Engineer: The target is a lipocalin-like domain-containing protein.

Target sequence: MAITNTAIVDTTSKYIVQSKGIKDETDQIVVDAEKLSSGTNQSKVCLIECHFQIKGTGTLKLSAESETNDLSFTGNGKYGLRPDELKFGDDKIIKLTTDSNVESYLLITEFRRK

Starting minibinder sequence: MTEDERRRRMRAVLEAHMAILDRAFDAFEATDDDDDPDVIARFFDFMDPLTDGFIPELRRISADDDDDG

This is the structural model for those sequences.
Amino acid sequence: MAITNTAIVDTTSKYIVQSKGIKDETDQIVVDAEKLSSGTNQSKVCLIECHFQIKGTGTLKLSAESETNDLSFTGNGKYGLRPDELKFGDDKIIKLTTDSNVESYLLITEFRRK
Amino acid sequence: MTEDERRRRMRAVLEAHMAILDRAFDAFEATDDDDDPDVIARFFDFMDPLTDGFIPELRRISADDDDDG
């Protein structure tokens, strides 16, 4: 099963999405800034917060097209930054990858749109 | 509303939302059969209606940033 995204908030400044899926997903798109409401080829996002619930012992990674550093999550938790200190701070596309030990996952991720 | 207040309200709703989903997931697992090939589809059919309960609240809090007009 591939990633399933449900947009919760999609305004000109903010995008919050619920993402869900299973093991063995590779480079699934969480957000493509150009395709958001009123998006253009200049549109970008930065990751502000992520709430995650990951069933199983596996790892869920978030990655960006132009980044060499991934964010890796296990278990249930929350990842958040102050608004003035950004991870994945200027990206068009954020992707998600799960290994074979992720039974299922549910994420709610907030992005600031740029 | 202030940015700090918005973040607190958003966090409170998200944490409540995630706690309900976590409890629902535990209830689903108590009835789950690992041999069922449809289990993942049943999981999401079970979970999806619960997320519908929180989406309007999150949208309302986020829209408050635009409520100055």
């Amino acid at each position: 099963m591939a990633i399933t995204n449900t947009a919760i908030v999609d305004t000109t400044s903010k995008y919050i999405v619920q993402s869900k899926g299973i093991k063995d997903e590779t480079d699934q798109i969480v957000v493509d800034a150009e395709k958001l409401s009123s998006g253009t080829n200049q549109s970008k996002v930065c990751l502000i917060e992520c709430h995650f619930q990951i069933k199983g012992t596996g790892t869920l990674k978030l990655s960006a097209e132009s980044e060499t550093n991934d964010l890796s999550f296990t278990g249930n938790g929350k990842y958040g930054l102050r608004p003035d200190e950004l991870k994945f701070g200027d990206d068009k596309i954020i992707k998600l990858t799960t290994d074979s030990n992720v039974e299922s996952y549910l994420l709610i991720t907030e992005f600031r749109r740029k | 509303m202030t940015e700090d207040e918005r973040r607190r309200r958003m966090r409170a709703v998200l944490e409540a939302h995630m706690a309900i989903l976590d409890r629902a997931f535990d209830a689903f697992e108590a009835t789950d059969d690992d041999d069922d090939p449809d289990v993942i589809a049943r999981f999401f059919d079970f979970m999806d209606p619960l997320t519908d309960g929180f989406i309007p609240e999150l949208r309302r809090i986020s829209a408050d940033d635009d409520d100055d007009g």

Analyst: Every structure and effect on binding here is computed rather than measured.

Engineer: Can you tell me whether E3A, R7A and F44H together improve or worsen binding?

Analyst: Neither; the prediction looks neutral. The binder has no reliable placement before or after, so there are no contacts to interpret. The starting sequence remains the template.

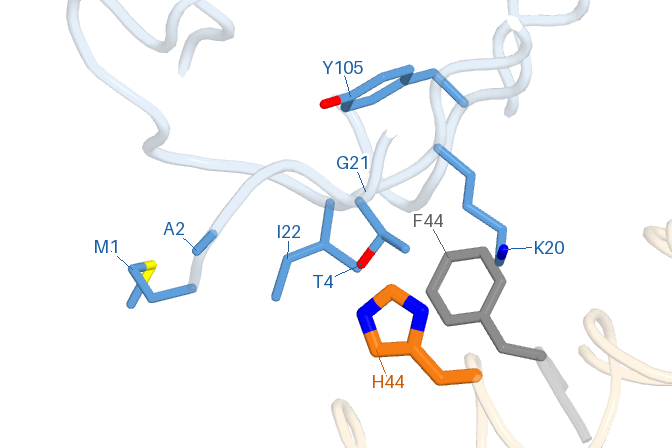
F44H near target Lys20, Gly21 and Ile22, with the old side chain gray, the new one orange and target residues blue. The close-ups each come from a single predicted structure, whose polar contacts are dashed; the discussion ignores those that don't recur across predictions.

Engineer: I'm tempted to drop F43Y. Would I miss a better binder?

Analyst: Yes, it is predicted to bind better and becomes the template. The binder now settles into a defined position, but Tyr43, on its second helix, makes no consistent target contact that explains why.

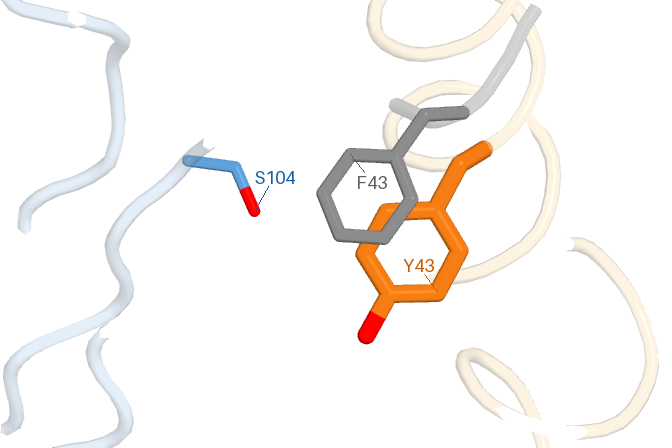
F43Y with target Ser104.

Engineer: Does R6K with F44Q compromise binding relative to the template?

Analyst: Yes, predicted binding falls. Binder Arg6 forms a salt bridge with target Glu110, though near the target's positive Lys14, and binder Phe44 rests against target Lys20 and Gly21. With both replaced, the placement becomes uncertain; either change could be responsible.

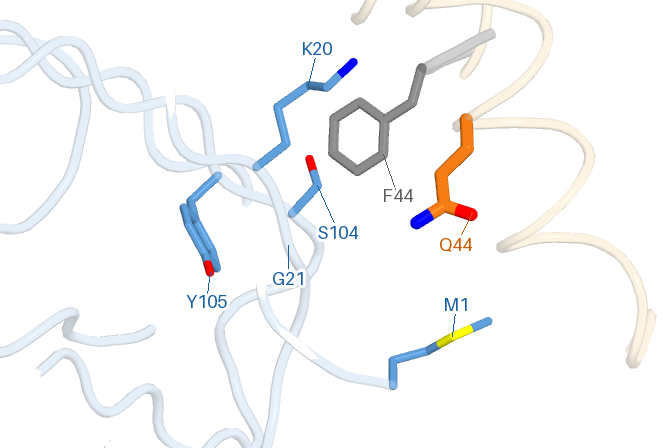
F44Q with target Lys20 and Gly21.

Engineer: Is F25M harmful or helpful?

Analyst: Harmful, by the prediction. Phe25, on the binder's first helix, lies against target Lys55, and with methionine the binder has no dependable placement. A flat ring may suit the lysine's hydrocarbon stem better than a flexible chain.

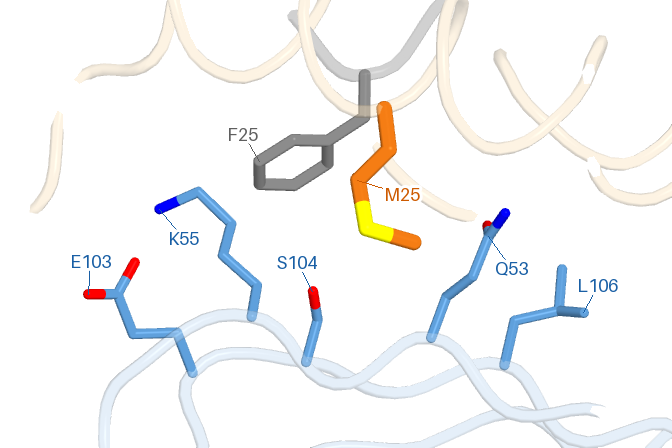
F25M with target Lys55 and Ser104.

Engineer: Do D22G and L58M together improve or worsen binding?

Analyst: They greatly improve predicted binding, and both enter the template. Binder Asp22 gives up a salt bridge to target Lys55 and a hydrogen bond to target Asn76, while the glycine makes a backbone hydrogen bond to target Gln53. Binder Met58, like the leucine, touches target Ile8.

Binder His17, Asp26 and Phe54 gain contacts with target Gln18, Lys55 and Ile8, respectively, while binder Arg6 and Arg11 lose contacts. Glycine may let the helix sit closer, but neither change can take sole credit.

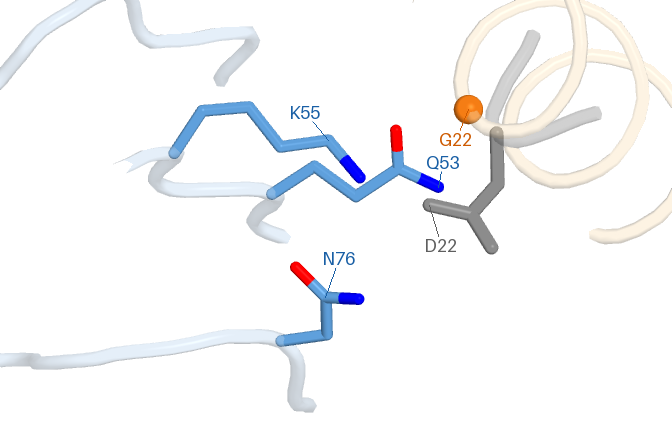
D22G with target Gln53, Lys55 and Asn76.

Engineer: Would dropping M58I mean missing a better binder?

Analyst: No, drop it; predicted binding declines sharply. Isoleucine still meets target Ile8, but binder Gly22 loses its hydrogen bond and binder Phe54 leaves target Ile8 and Ile108, despite new packing elsewhere. Branching near the backbone may shift how the helices sit.

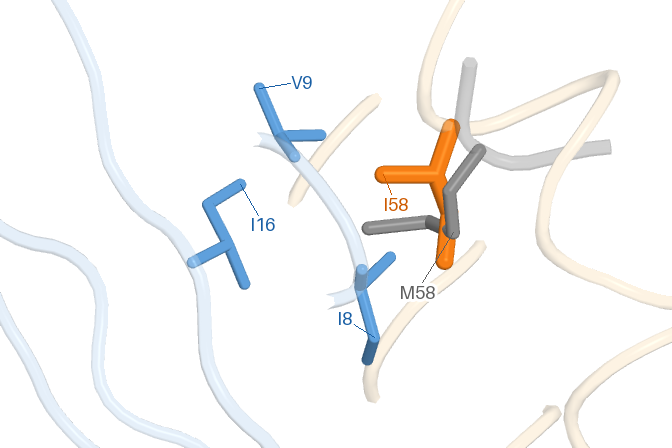
M58I with target Ile8, Val9 and Ile16.

Engineer: Does L14I compromise binding?

Analyst: No, it's a predicted improvement and joins the template. Both side chains reach from the first helix to target His51 and Ile108. Isoleucine may fit more snugly, though the contacts don't distinguish them.

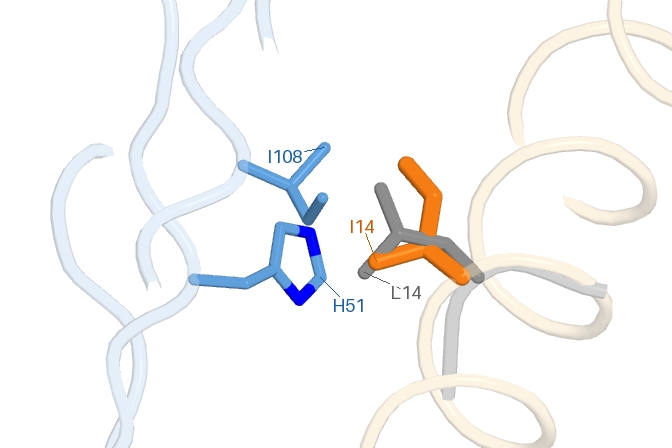
L14I with target His51 and Ile108.

Engineer: Is G22E with F44N harmful or helpful?

Analyst: Harmful, as modelled. Binder Glu22 trades the backbone bond to target Gln53 for a salt bridge with target Lys55. Binder Asn44 hydrogen-bonds to target Thr4 and Lys20, replacing a ring that covers target Met1, Lys20, Gly21 and Ile22. The new polar contacts seem not to repay the losses.

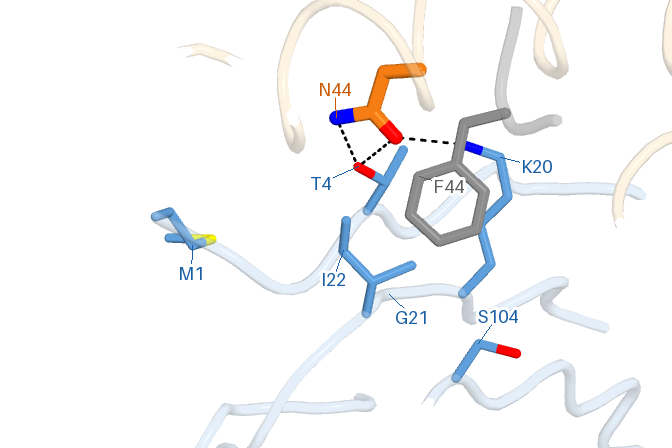
F44N with target Met1, Thr4, Lys20 and Ile22.

Engineer: Can you tell me whether L21M, S62Q and D65E improve or worsen binding?

Analyst: Neither; the design is computed to be about level, so the template stays. Binder Met21 keeps leucine's contact with target Leu106, and binder position 65 remains unengaged. Binder Gln62 reaches beyond target Val9 to Thr11 and Lys14, hydrogen-bonding to the lysine, without a net benefit in this combination.

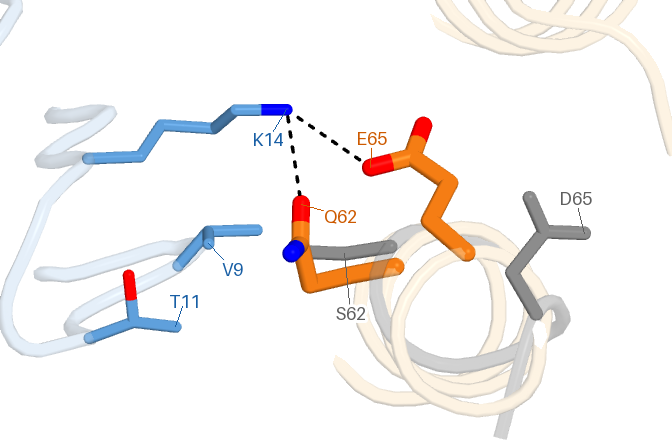
S62Q and D65E with target Val9, Thr11 and Lys14.

Engineer: I'm tempted to drop E15D with T31A. Would I miss a better binder?

Analyst: No, it is expected to bind about the same. Binder Asp15 loses glutamate's packing against target Lys78 but keeps the salt bridge. Binder position 31 has no lasting target contact either way.

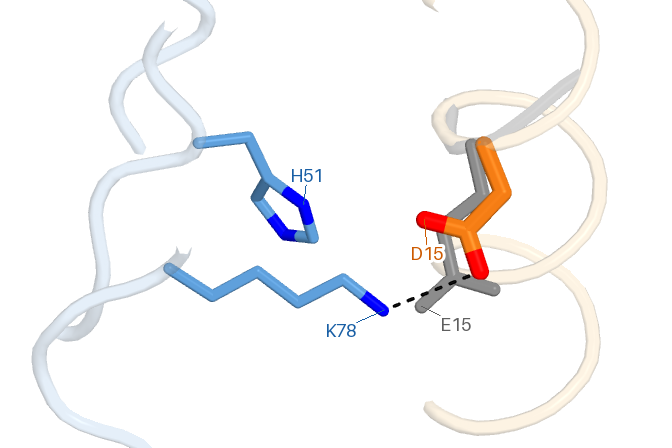
E15D with target His51 and Lys78.

Engineer: Does F54N compromise binding?

Analyst: Yes, severely, in the prediction. Binder Phe54 spans target Ile8 and Ile108, and the small, polar asparagine holds neither. Binder Thr51 also loses its hydrogen bond to target Gln18. This greasy patch probably needs a large hydrophobic partner.

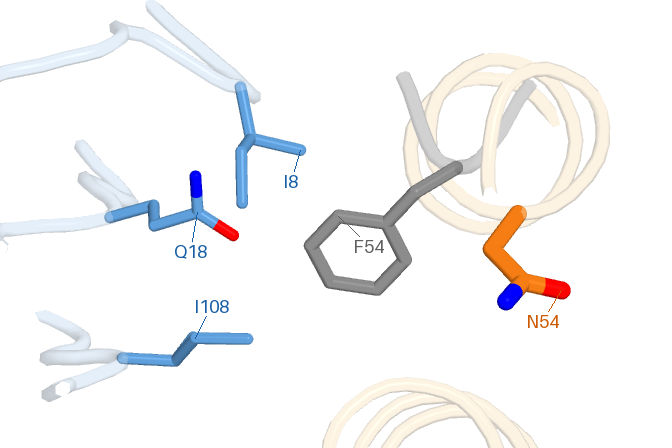
F54N with target Ile8, Gln18 and Ile108.

Engineer: Is F44W harmful or helpful?

Analyst: Neither, going by the prediction, so the template keeps phenylalanine. Tryptophan loses target Met1 but still covers Lys20, Gly21 and Ile22, suggesting that this surface accepts either aromatic side chain.

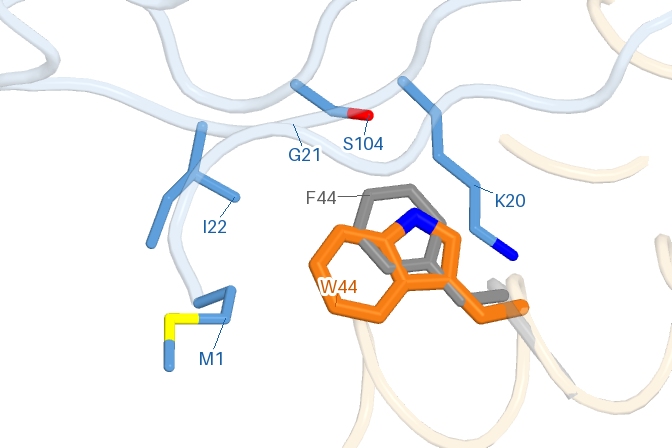
F44W with target Met1, Lys20, Gly21 and Ile22.

Engineer: Do R11W, I40H and F44L improve or worsen binding?

Analyst: They worsen predicted binding greatly. Binder Trp11 replaces a salt bridge to target Glu49 with a hydrogen bond and packing, and binder Arg7 loses its bridges to target Glu49 and Glu110. Binder His40 leans on target Glu103, which isoleucine only grazes, while binder Leu44 misses target Met1 and Ile22. Lost charge pairing and reduced coverage could both contribute.

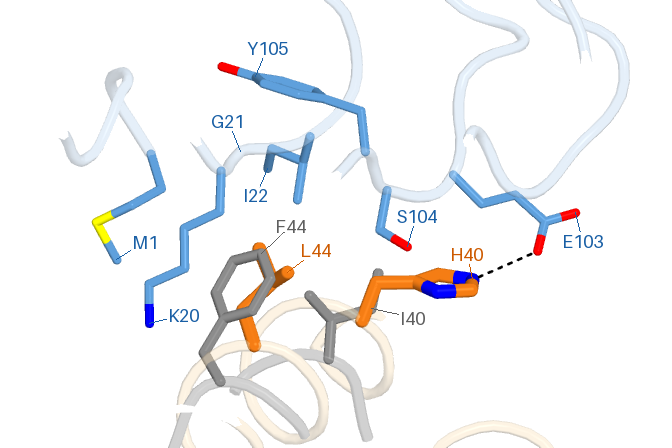
F44L and I40H with target Lys20, Gly21, Ile22 and Glu103.

Engineer: Would skipping F25M on the current template mean missing a better binder?

Analyst: No, skip it; modelled binding drops steeply. Methionine retains the contact with target Lys55, while binder Phe44 loses target Ile22. These small differences don't fully explain so large a fall.

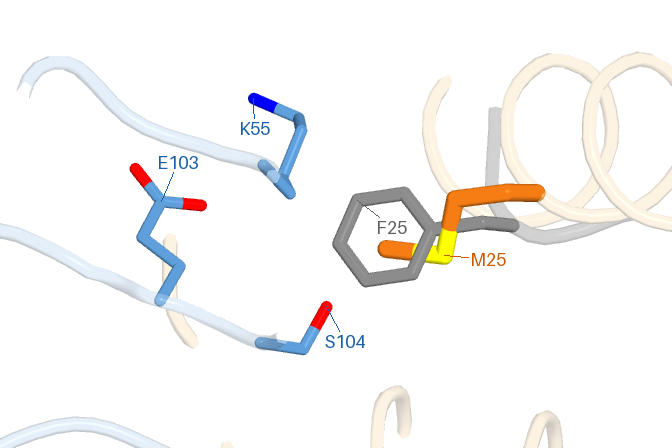
F25M with target Lys55, Glu103 and Ser104.

Engineer: Do R11T, E29K and S62Q compromise binding?

Analyst: No, they're a predicted improvement, and all three enter the template. Binder Thr11 gives up the bridge to target Glu49. Binder Lys29 only brushes target Glu103, but removes a negative charge beside it. Binder Gln62 again bonds to target Lys14, and binder Gly22 adds a backbone bond to target Lys55. Relief of repulsion is plausible, but no change is isolated.

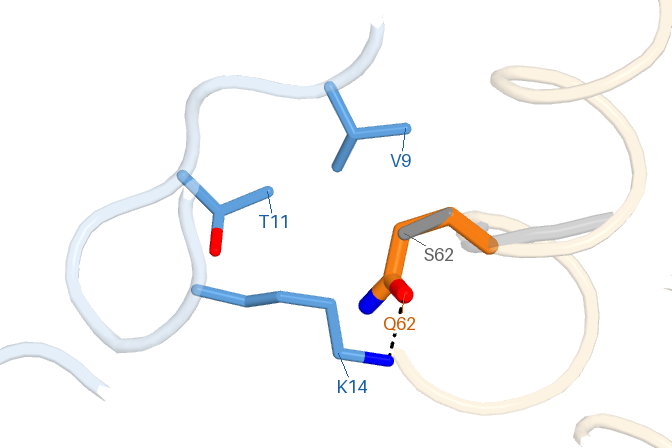
S62Q with target Val9, Thr11 and Lys14.

Engineer: Is I55A harmful or helpful?

Analyst: Neither, as computed, and the template stands. Alanine touches target Ile8 as isoleucine does, so bulk seems dispensable at this second-helix position.

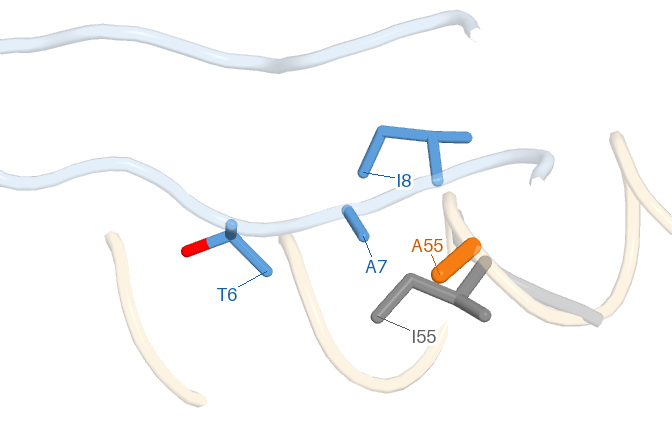
I55A with target Thr6, Ala7 and Ile8.

Engineer: Can you tell me whether E15A, K29E and F54E improve or worsen binding?

Analyst: They make predicted binding much worse. Binder Glu54 abandons target Ile8 and Ile108, binder Glu29 restores the negative charge near target Glu103, and binder Ala15 loses a faint contact with target Lys78. F54N suggests that losing the ring could suffice, though the other changes may contribute.

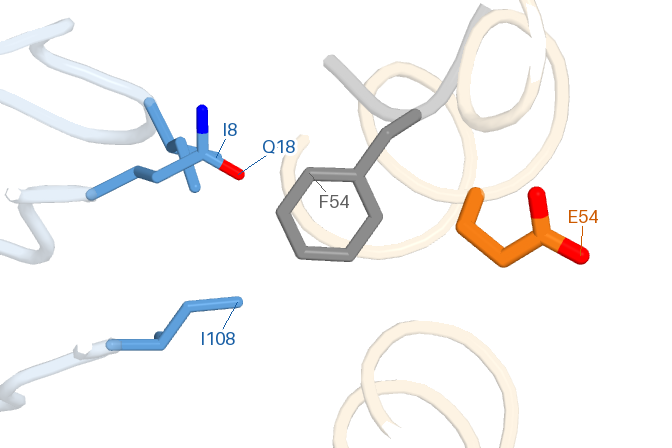
F54E with target Ile8, Gln18 and Ile108.

Engineer: I'm tempted to drop E15D on its own. Would I miss a better binder?

Analyst: No, expected binding is about the same. Aspartate turns a glancing contact with target Lys78 into a salt bridge, perhaps worth little because water competes for both charges.

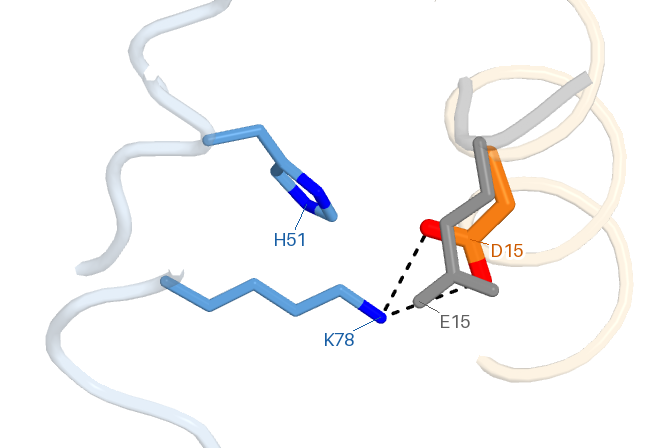
E15D with target His51 and Lys78.

Engineer: Does F25M with D32R compromise binding?

Analyst: Yes, the predicted loss is large. Binder Met25 still meets target Lys55 and Ser104, but binder Gly22 loses its backbone bonds. Position 32, in the binder's loop, stays unengaged. Methionine is the likelier cause, given its effect alone.

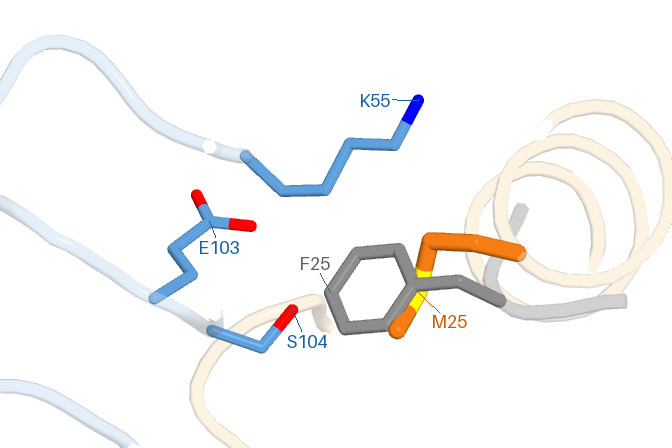
F25M with target Lys55, Glu103 and Ser104.

Engineer: Which design comes out best overall?

Analyst: The one carrying R11T, L14I, D22G, E29K, F43Y, L58M and S62Q. It is predicted to bind far better than the start, with a confidently modelled interface.

Its sequence: MTEDERRRRMTAVIEAHMAILGRAFDAFKATDDDDDPDVIARYFDFMDPLTDGFIPEMRRIQADDDDDG

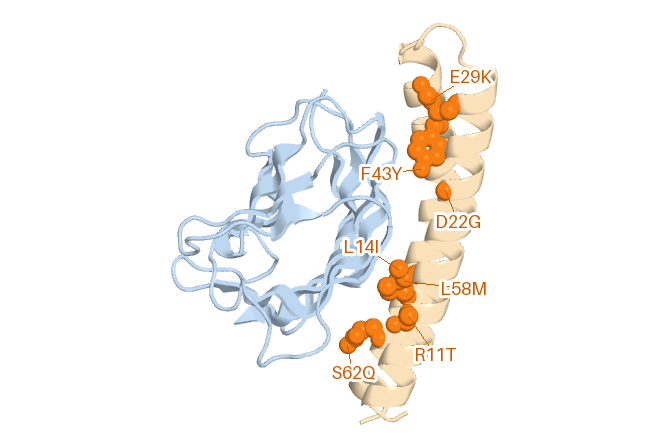
The final complex, with the target pale blue, the binder pale orange and side chains that differ from the start as orange spheres.

Engineer: What does this target want from a binder?

Analyst: The predictions favor two helices laying hydrophobic side chains across the target's strands. On the first, binder Ile14 meets target His51 and Ile108, binder Met18 and Leu21 cover target Leu106, and the ring of binder Phe25 lies against target Lys55. Glycine at binder position 22 appears to leave room for backbone hydrogen bonds.

On the second, they favor an aromatic at binder position 44 over target Lys20 to Ile22, binder Phe54 across target Ile8 and Ile108, and methionine over isoleucine at binder position 58.

Polar contacts surround this core. Binder Arg7 pairs with target Glu49 and Glu110, and binder Asp26 and Asp48 with target Lys55 and Lys20, respectively. Binder His17 and Thr51 hydrogen-bond to target Gln18.

The predictions argue against a polar residue at binder position 54 or methionine at 25 and, less certainly, against polar amides at 44 or acids at 22 and 29. An extra salt bridge or hydrogen bond does not by itself ensure better predicted binding.